# Designing a nanobody against yeast YDL144C

This site on YDL144C, an uncharacterized protein from Saccharomyces cerevisiae, mixes small and hydrophobic residues with many charged ones across helices and loops. A binder must cover nonpolar surface while compensating for the water it strips from polar groups.

Target: MSRILVIGAGGVGVITALSLWLKKESDVSLVVRSDYDRVLKHGYTIESCDYGRLEGWRPHHIYSSVEDAASAADNQGYNYIVVTTKNIIDGPVNSRVSNIIRPVLEKNKELHGPQLTTHILLVQNGIDIEKEIWAEFPREQYRYTVLSGIQLIGSTKIGSGHISQVGQDHLSCGAFDPQDAAAIQAANDFVRMYSNEGQNFVEFDPRVRYSRWKKLLYNAAINTSTALVGLDVPRCLEFGVNKKSTEIEVFHPAMREIIAIAASEGIIIEEEFITMFTEITRKKVFKPSMCVDCEKGQLMELEVILGNPIRIAKRNGVATPTLSILYNLLVLVQAKLKERKGLLKFDEKTATLVDE

Starting nanobody: EVQLVESGGGLVKPGGSLRLSCAASGFTFSDYAAAWFRQAPGKEREFVSAISSGGRTVYAESVKGRFTISRDNAKNSLYLQMNSLRAEDTAVYYCAAKNPKTYPWGQWDYWGQGTLVTVSS

A model of the two together, with the target as the first chain:
């Protein structure tokens, strides 16, 4: 029976833990930070379009921190670490994925040495998200694989210990390194452990890089635009000049730029997806996740969605006029959010940033 | 031994046309994505166009409508038809090939030595 640690107890993380728990093939642990005492005493209330209504639900184990999960007296080592947190690489250092997972990697190594391979599943948006893991954990010192989870789900924490899932759970899971046999096996095993036939949809992804670049068409054009203006997708489309300017002058150009960047990396994405992604939420009064995060006063996944592709474009000589405007305006929005959180200080007397 | 060899560069007047070729050997070209990059003197290398193993194409915005990438897998060859040439198209043009299934990511597996295209009156 696989031991699985889910890190992040937002809407995505809780539903991930629930799906694994329902399959009854895994020992499921969840890190629950601010809601720990509430969930310990009363469990979760979950309203799920896939899994029904649950009251008082808990996974097999809950912890208030990753450190506590790693140091638990009965911890026999985790086979999987499932990271569902937002990836804010320009945020606080302790929010870096490598720092979040380090206590578990160190404990697994202490308990088992080379006998346990740790499977790190990143269920996060963006591209190049795996590079931090390889940079921080040398393969000669740590035994691990890095897996990609692309999850399309409408799941939200609507209160302490309360989860509402209105969008069907769809997960694509694969290996970042398509030549790593252990990673491929671990991804297929996770698909099996996550699958609840007739209740969710989960599949093995043999082309992780292609899938992440393809999803980036939506994220880099639509998530970013909606976050910048605070509007749902239908309003963005209807409020445009002649009901056309948003898609023609913003969404489509941004998506074409992503396609060119991907191509400069050897990944060919079909232009038909520009139309598909423009239309998929046209009639759904729906705010994408970056817009929701911004409205909640939370930092955005700006670097993994826009910063990283723009850096690749600069390296490969691909022009990004639309993406660069979106990025630079959102950098200002991100700085505003950081200032409100006390992570950035502006000295109004000198009109300059305060160092540190 | 793996080789990519570009040919067809030369001097051409603005508004003219030129066709570049890239001959591949030493590997199964039909399994690879292929691309053209270019580098003007004193500038960084820039992406021009790519074609998948199945023939789907992508163009940099600056060349779309003027350049056409194509491949002939039977001849292990990649082509770039360049029409309506401008002075700013002057560069050394490189072909590249990438097995889309190999690691590491973000790197083209093979590069040619380049062929010079000069557009001037």

Numbering runs sequentially along each chain, without an antibody scheme. All structures and outcomes here are model predictions, so experiments might show different binding effects. Each variant is compared with its parent, the best design so far.

## W105F

What happens when a tryptophan in the binder's CDR3 shrinks to phenylalanine?

Result: The variant scores about level with the parent, which stays. W105 rests against target E130, F176 and R209; phenylalanine keeps R209 and trades the others for P178. Backbone hydrogen bonds gained elsewhere may offset the smaller ring.

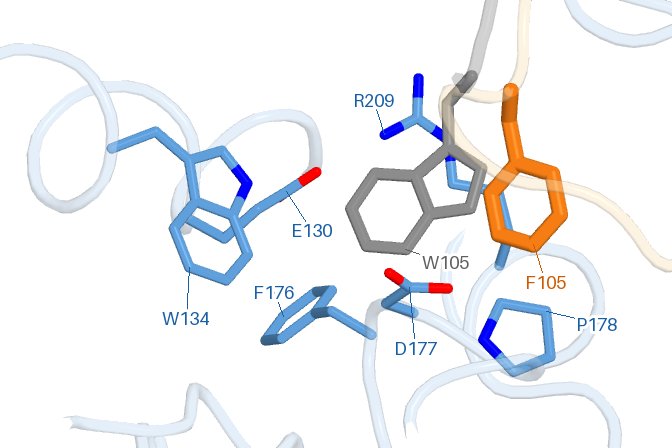
W105F near target E130, W134, F176, P178 and R209, with the old side chain gray, the new one orange and the target blue. In every panel, a dashed line is a polar contact in that particular model; the discussion ignores those that don't recur across predictions.

## V58F

How does an aromatic ring fare in place of this CDR2 valine?

Result: It scores far below the parent and is dropped. V58 sits against target I259, A260, A263 and I268. Phenylalanine keeps the helix contacts but loses I268, as does binder S52. The ring probably needs more room than this close fit allows, displacing its neighbors.

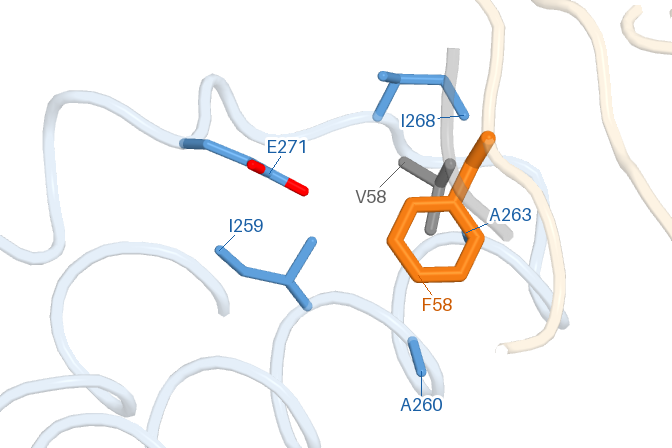
V58F beside target I259, A260, A263, I268 and E271.

## D31S+A33V+E61D

What comes of serine and valine in CDR1, together with a shorter framework acid?

Result: The combination is far superior by the score and becomes the parent. Binder A33 only grazes target G266, whereas valine packs against both G266 and I268. Positions 31 and 61 make no lasting contact before or after. Added hydrophobic burial at 33 is the likeliest explanation, although no variant isolates it.

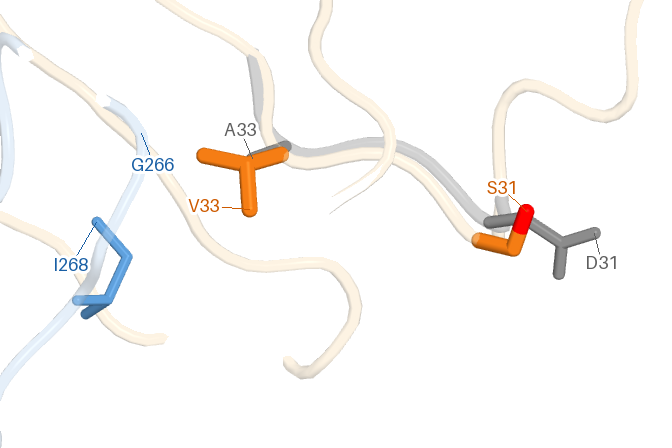
A33V and D31S, with target G266 and I268.

## G54E

Does replacing a CDR2 glycine with glutamate matter?

Result: The score hardly moves, and the parent is retained. Neither residue engages the target steadily, so the new charge probably stays in water.

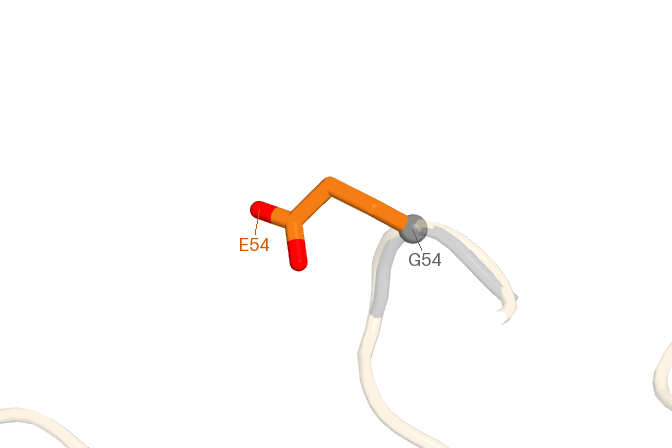
G54E, with no target residue near enough to draw.

## R56Y+Y103W+W105I

What if CDR2 trades arginine for tyrosine while two CDR3 aromatics are replaced?

Result: The set is computed to be unfavorable and is discarded. Binder position 56 loses its salt bridge to target E272, though it gains I268 and a hydrogen bond to the E271 backbone. Binder Y103 hydrogen-bonds to target W134 and lies against W134, F176 and D177; tryptophan shifts to P178, Q179 and R209. At binder 105, contacts with target F176, P178, V208 and R209 give way to W134 alone. Any of these losses could be responsible.

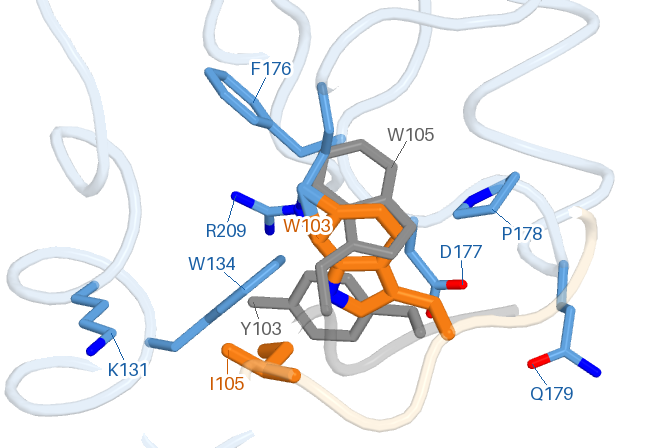
Y103W and W105I among target W134, F176, D177, P178, Q179 and R209.

## A34M+P104K

How does the design respond to methionine in CDR1 and lysine in place of a CDR3 proline?

Result: This variant scores slightly above the parent and replaces it. Binder K104 makes a backbone hydrogen bond to target R209, where proline had no stable contact, and binder Y103 now touches R209 too. Position 34 stays off the target. Removing proline's ring may let the loop settle differently, but the mutations arrive together.

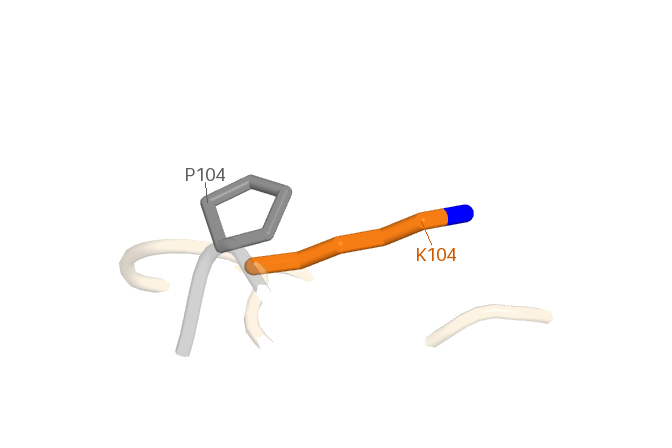
P104K, with no target residue close enough to show.

## M34A

What does returning CDR1 position 34 to alanine do on its own?

Result: It is computed to be roughly neutral, and M34 stays. Neither side chain has a steady target partner, which suggests that P104K supplied the preceding small gain.

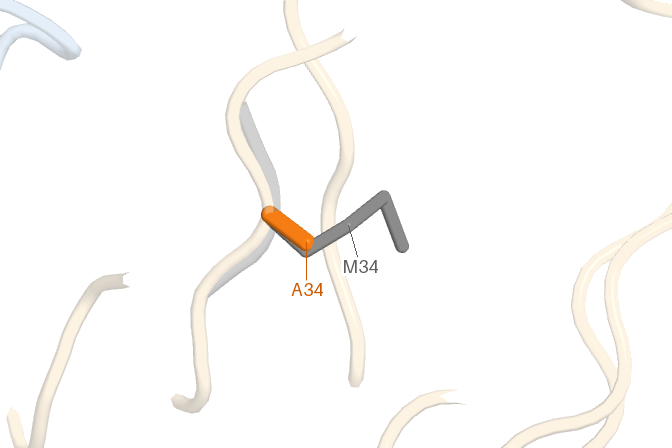
M34A, with no target residue in drawing range.

## A60V

Does a bulkier framework residue just after CDR2 change anything?

Result: The two designs score about alike, so A60 remains. Neither alanine nor valine holds a target contact here, and the extra nonpolar surface seems to go unused.

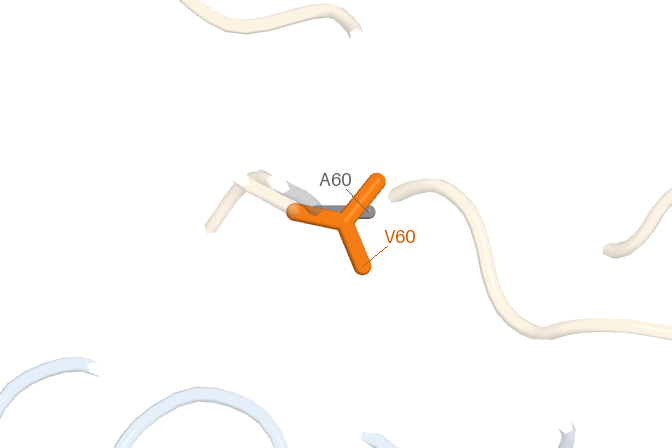
A60V, without any target residue near enough to appear.

## A50W+Y59I

What follows when CDR2 gains a tryptophan and swaps a tyrosine for isoleucine?

Result: The pair is far inferior by the score and is rejected. The binder can no longer be placed reliably, so its new contacts cannot explain the result. In the parent, A50 just brushes target A263 and I268. Tryptophan may overfill that space, though losing binder Y59, which has no regular target contact, could also disturb the nanobody.

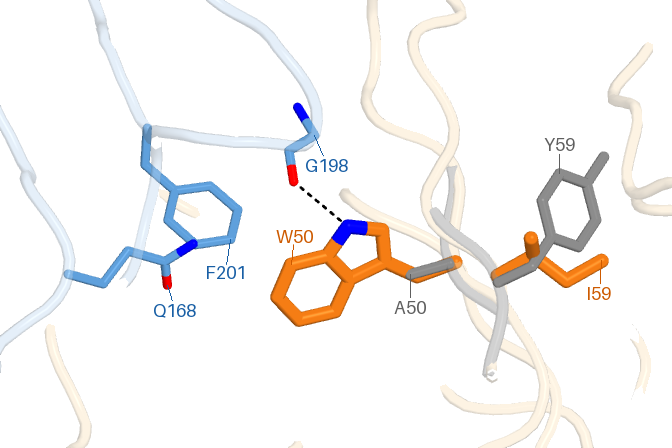
A50W+Y59I near target Q168, G198 and F201, with the parent overlaid on the variant's pose.

## S31D+W105Y+G106H

How do tyrosine and histidine in CDR3 fare alongside a restored CDR1 aspartate?

Result: They are computed to be slightly favorable, and all three are carried forward. Binder Y105 keeps tryptophan's contacts with target E130, K131 and W134 and adds a hydrogen bond to W134. Binder G106 offered only a backbone hydrogen bond to target E265. Histidine hydrogen-bonds to target D128, K131, E265 and R315 and rests against I312. Able to both donate and accept hydrogen bonds, it plausibly suits these mixed charges. Binder position 31 remains out of contact.

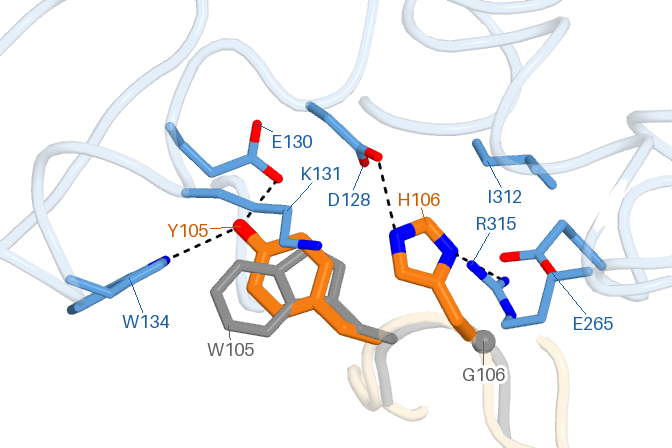
W105Y and G106H among target D128, E130, K131, W134, E265, I312 and R315.

## K104D

What does reversing the charge at this CDR3 position do?

Result: The score is essentially unchanged, and the parent keeps lysine. Both residues merely skim target R209, and aspartate forms no salt bridge with it. This fits the idea that leaving proline matters more here than charge.

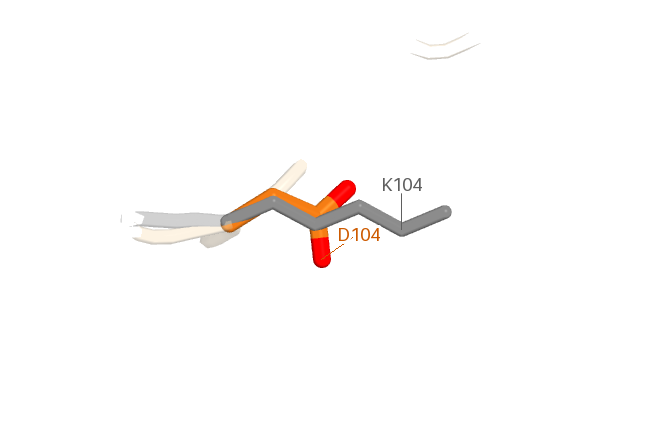
K104D, with no target residue close enough to draw.

## M34A+A60V+Y105F

What if CDR3 loses a hydroxyl, together with the earlier CDR1 and framework swaps?

Result: The variant scores on a par with the parent and is not adopted. Binder F105 loses the hydrogen bonds to target E130 and W134 but still lies against both and K131. Ring packing appears to count for more than the hydroxyl. Binder positions 34 and 60 stay clear of the target.

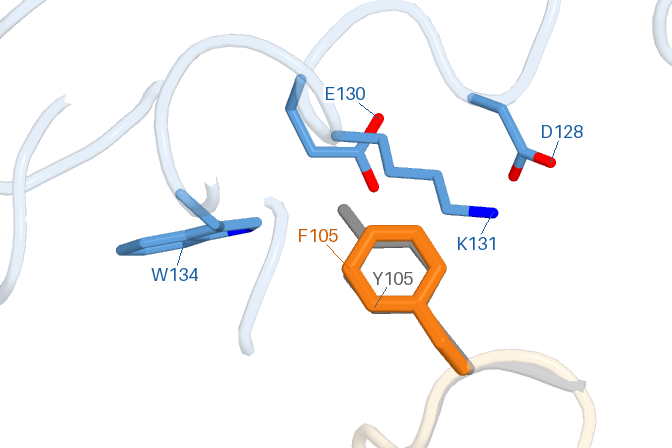
Y105F beside target D128, E130, K131 and W134.

## Y105W+H106G

What happens when these two CDR3 positions revert while binder D31 stays?

Result: The reversion scores slightly below the parent, which stands. Glycine gives up histidine's polar network and scarcely reaches target E265, while tryptophan retains only packing with target K131 and W134. This points to the CDR3 pair as the source of the earlier gain. Since binder position 105 tolerates different rings, H106 is the likelier contributor, though it is never tested alone.

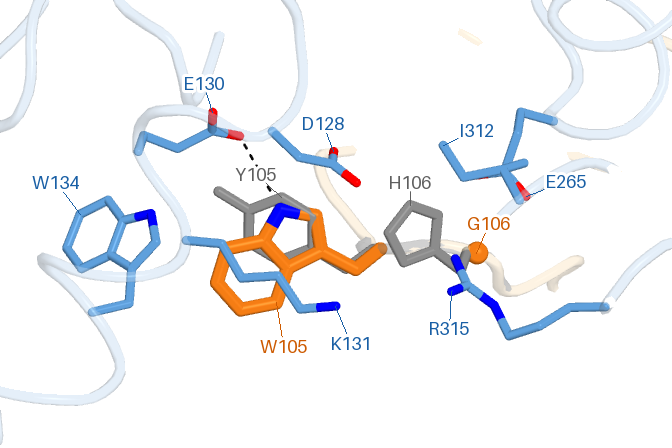
Y105W+H106G with target D128, E130, K131, W134, E265 and R315.

## M34A+A60V

How do the CDR1 and framework swaps behave with binder Y105 intact?

Result: Together they are about neutral by the score, leaving the parent in place. Neither position contacts the target steadily. The similar outcome with and without Y105F supports the view that its hydroxyl adds little.

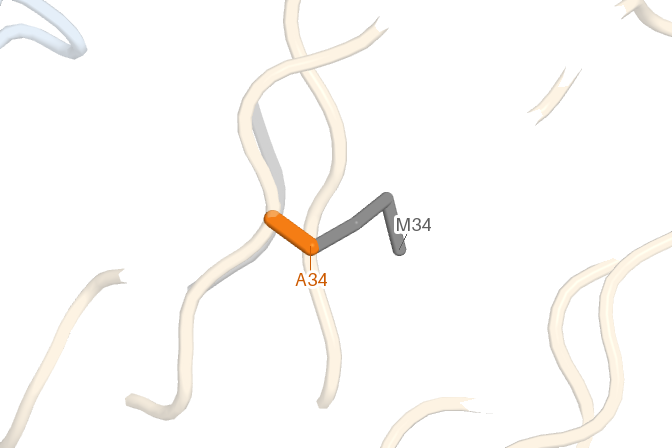
M34A, with no target residue near enough to include.

## What this target wants

The best design is the parent produced by S31D+W105Y+G106H: EVQLVESGGGLVKPGGSLRLSCAASGFTFSDYVMAWFRQAPGKEREFVSAISSGGRTVYADSVKGRFTISRDNAKNSLYLQMNSLRAEDTAVYYCAAKNPKTYKYHQWDYWGQGTLVTVSS

It differs from the start by A33V+A34M+E61D+P104K+W105Y+G106H, scores far above it, and has a confidently predicted interface.

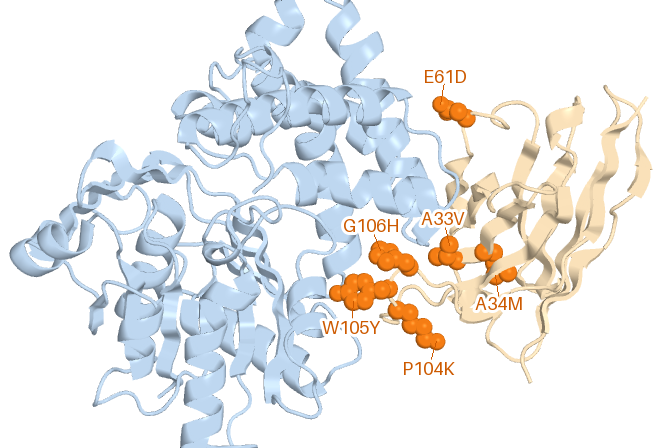
The final complex, with the target pale blue, the binder pale orange and side chains that differ from the start as orange spheres.

The predictions favor compact side chains facing target I259, A263, G266 and I268: valine at binder 33 and 58, with small A50 and S52 nearby. Binder F37, F47 and W108 add aromatic packing around target S264, though none is varied here.

In CDR3, they favor tyrosine at 103 and an aromatic ring at 105, both against target E130 and W134, and probably a non-proline residue at 104 and histidine at 106. Binder R56 supplies a salt bridge to target E272.

Little predicted affinity comes from the substitutions tried at binder 34, 54 and 60. The changes to avoid are R56Y+Y103W+W105I and, above all, V58F and A50W+Y59I, which both put a large ring where the binder seems to fit closely already.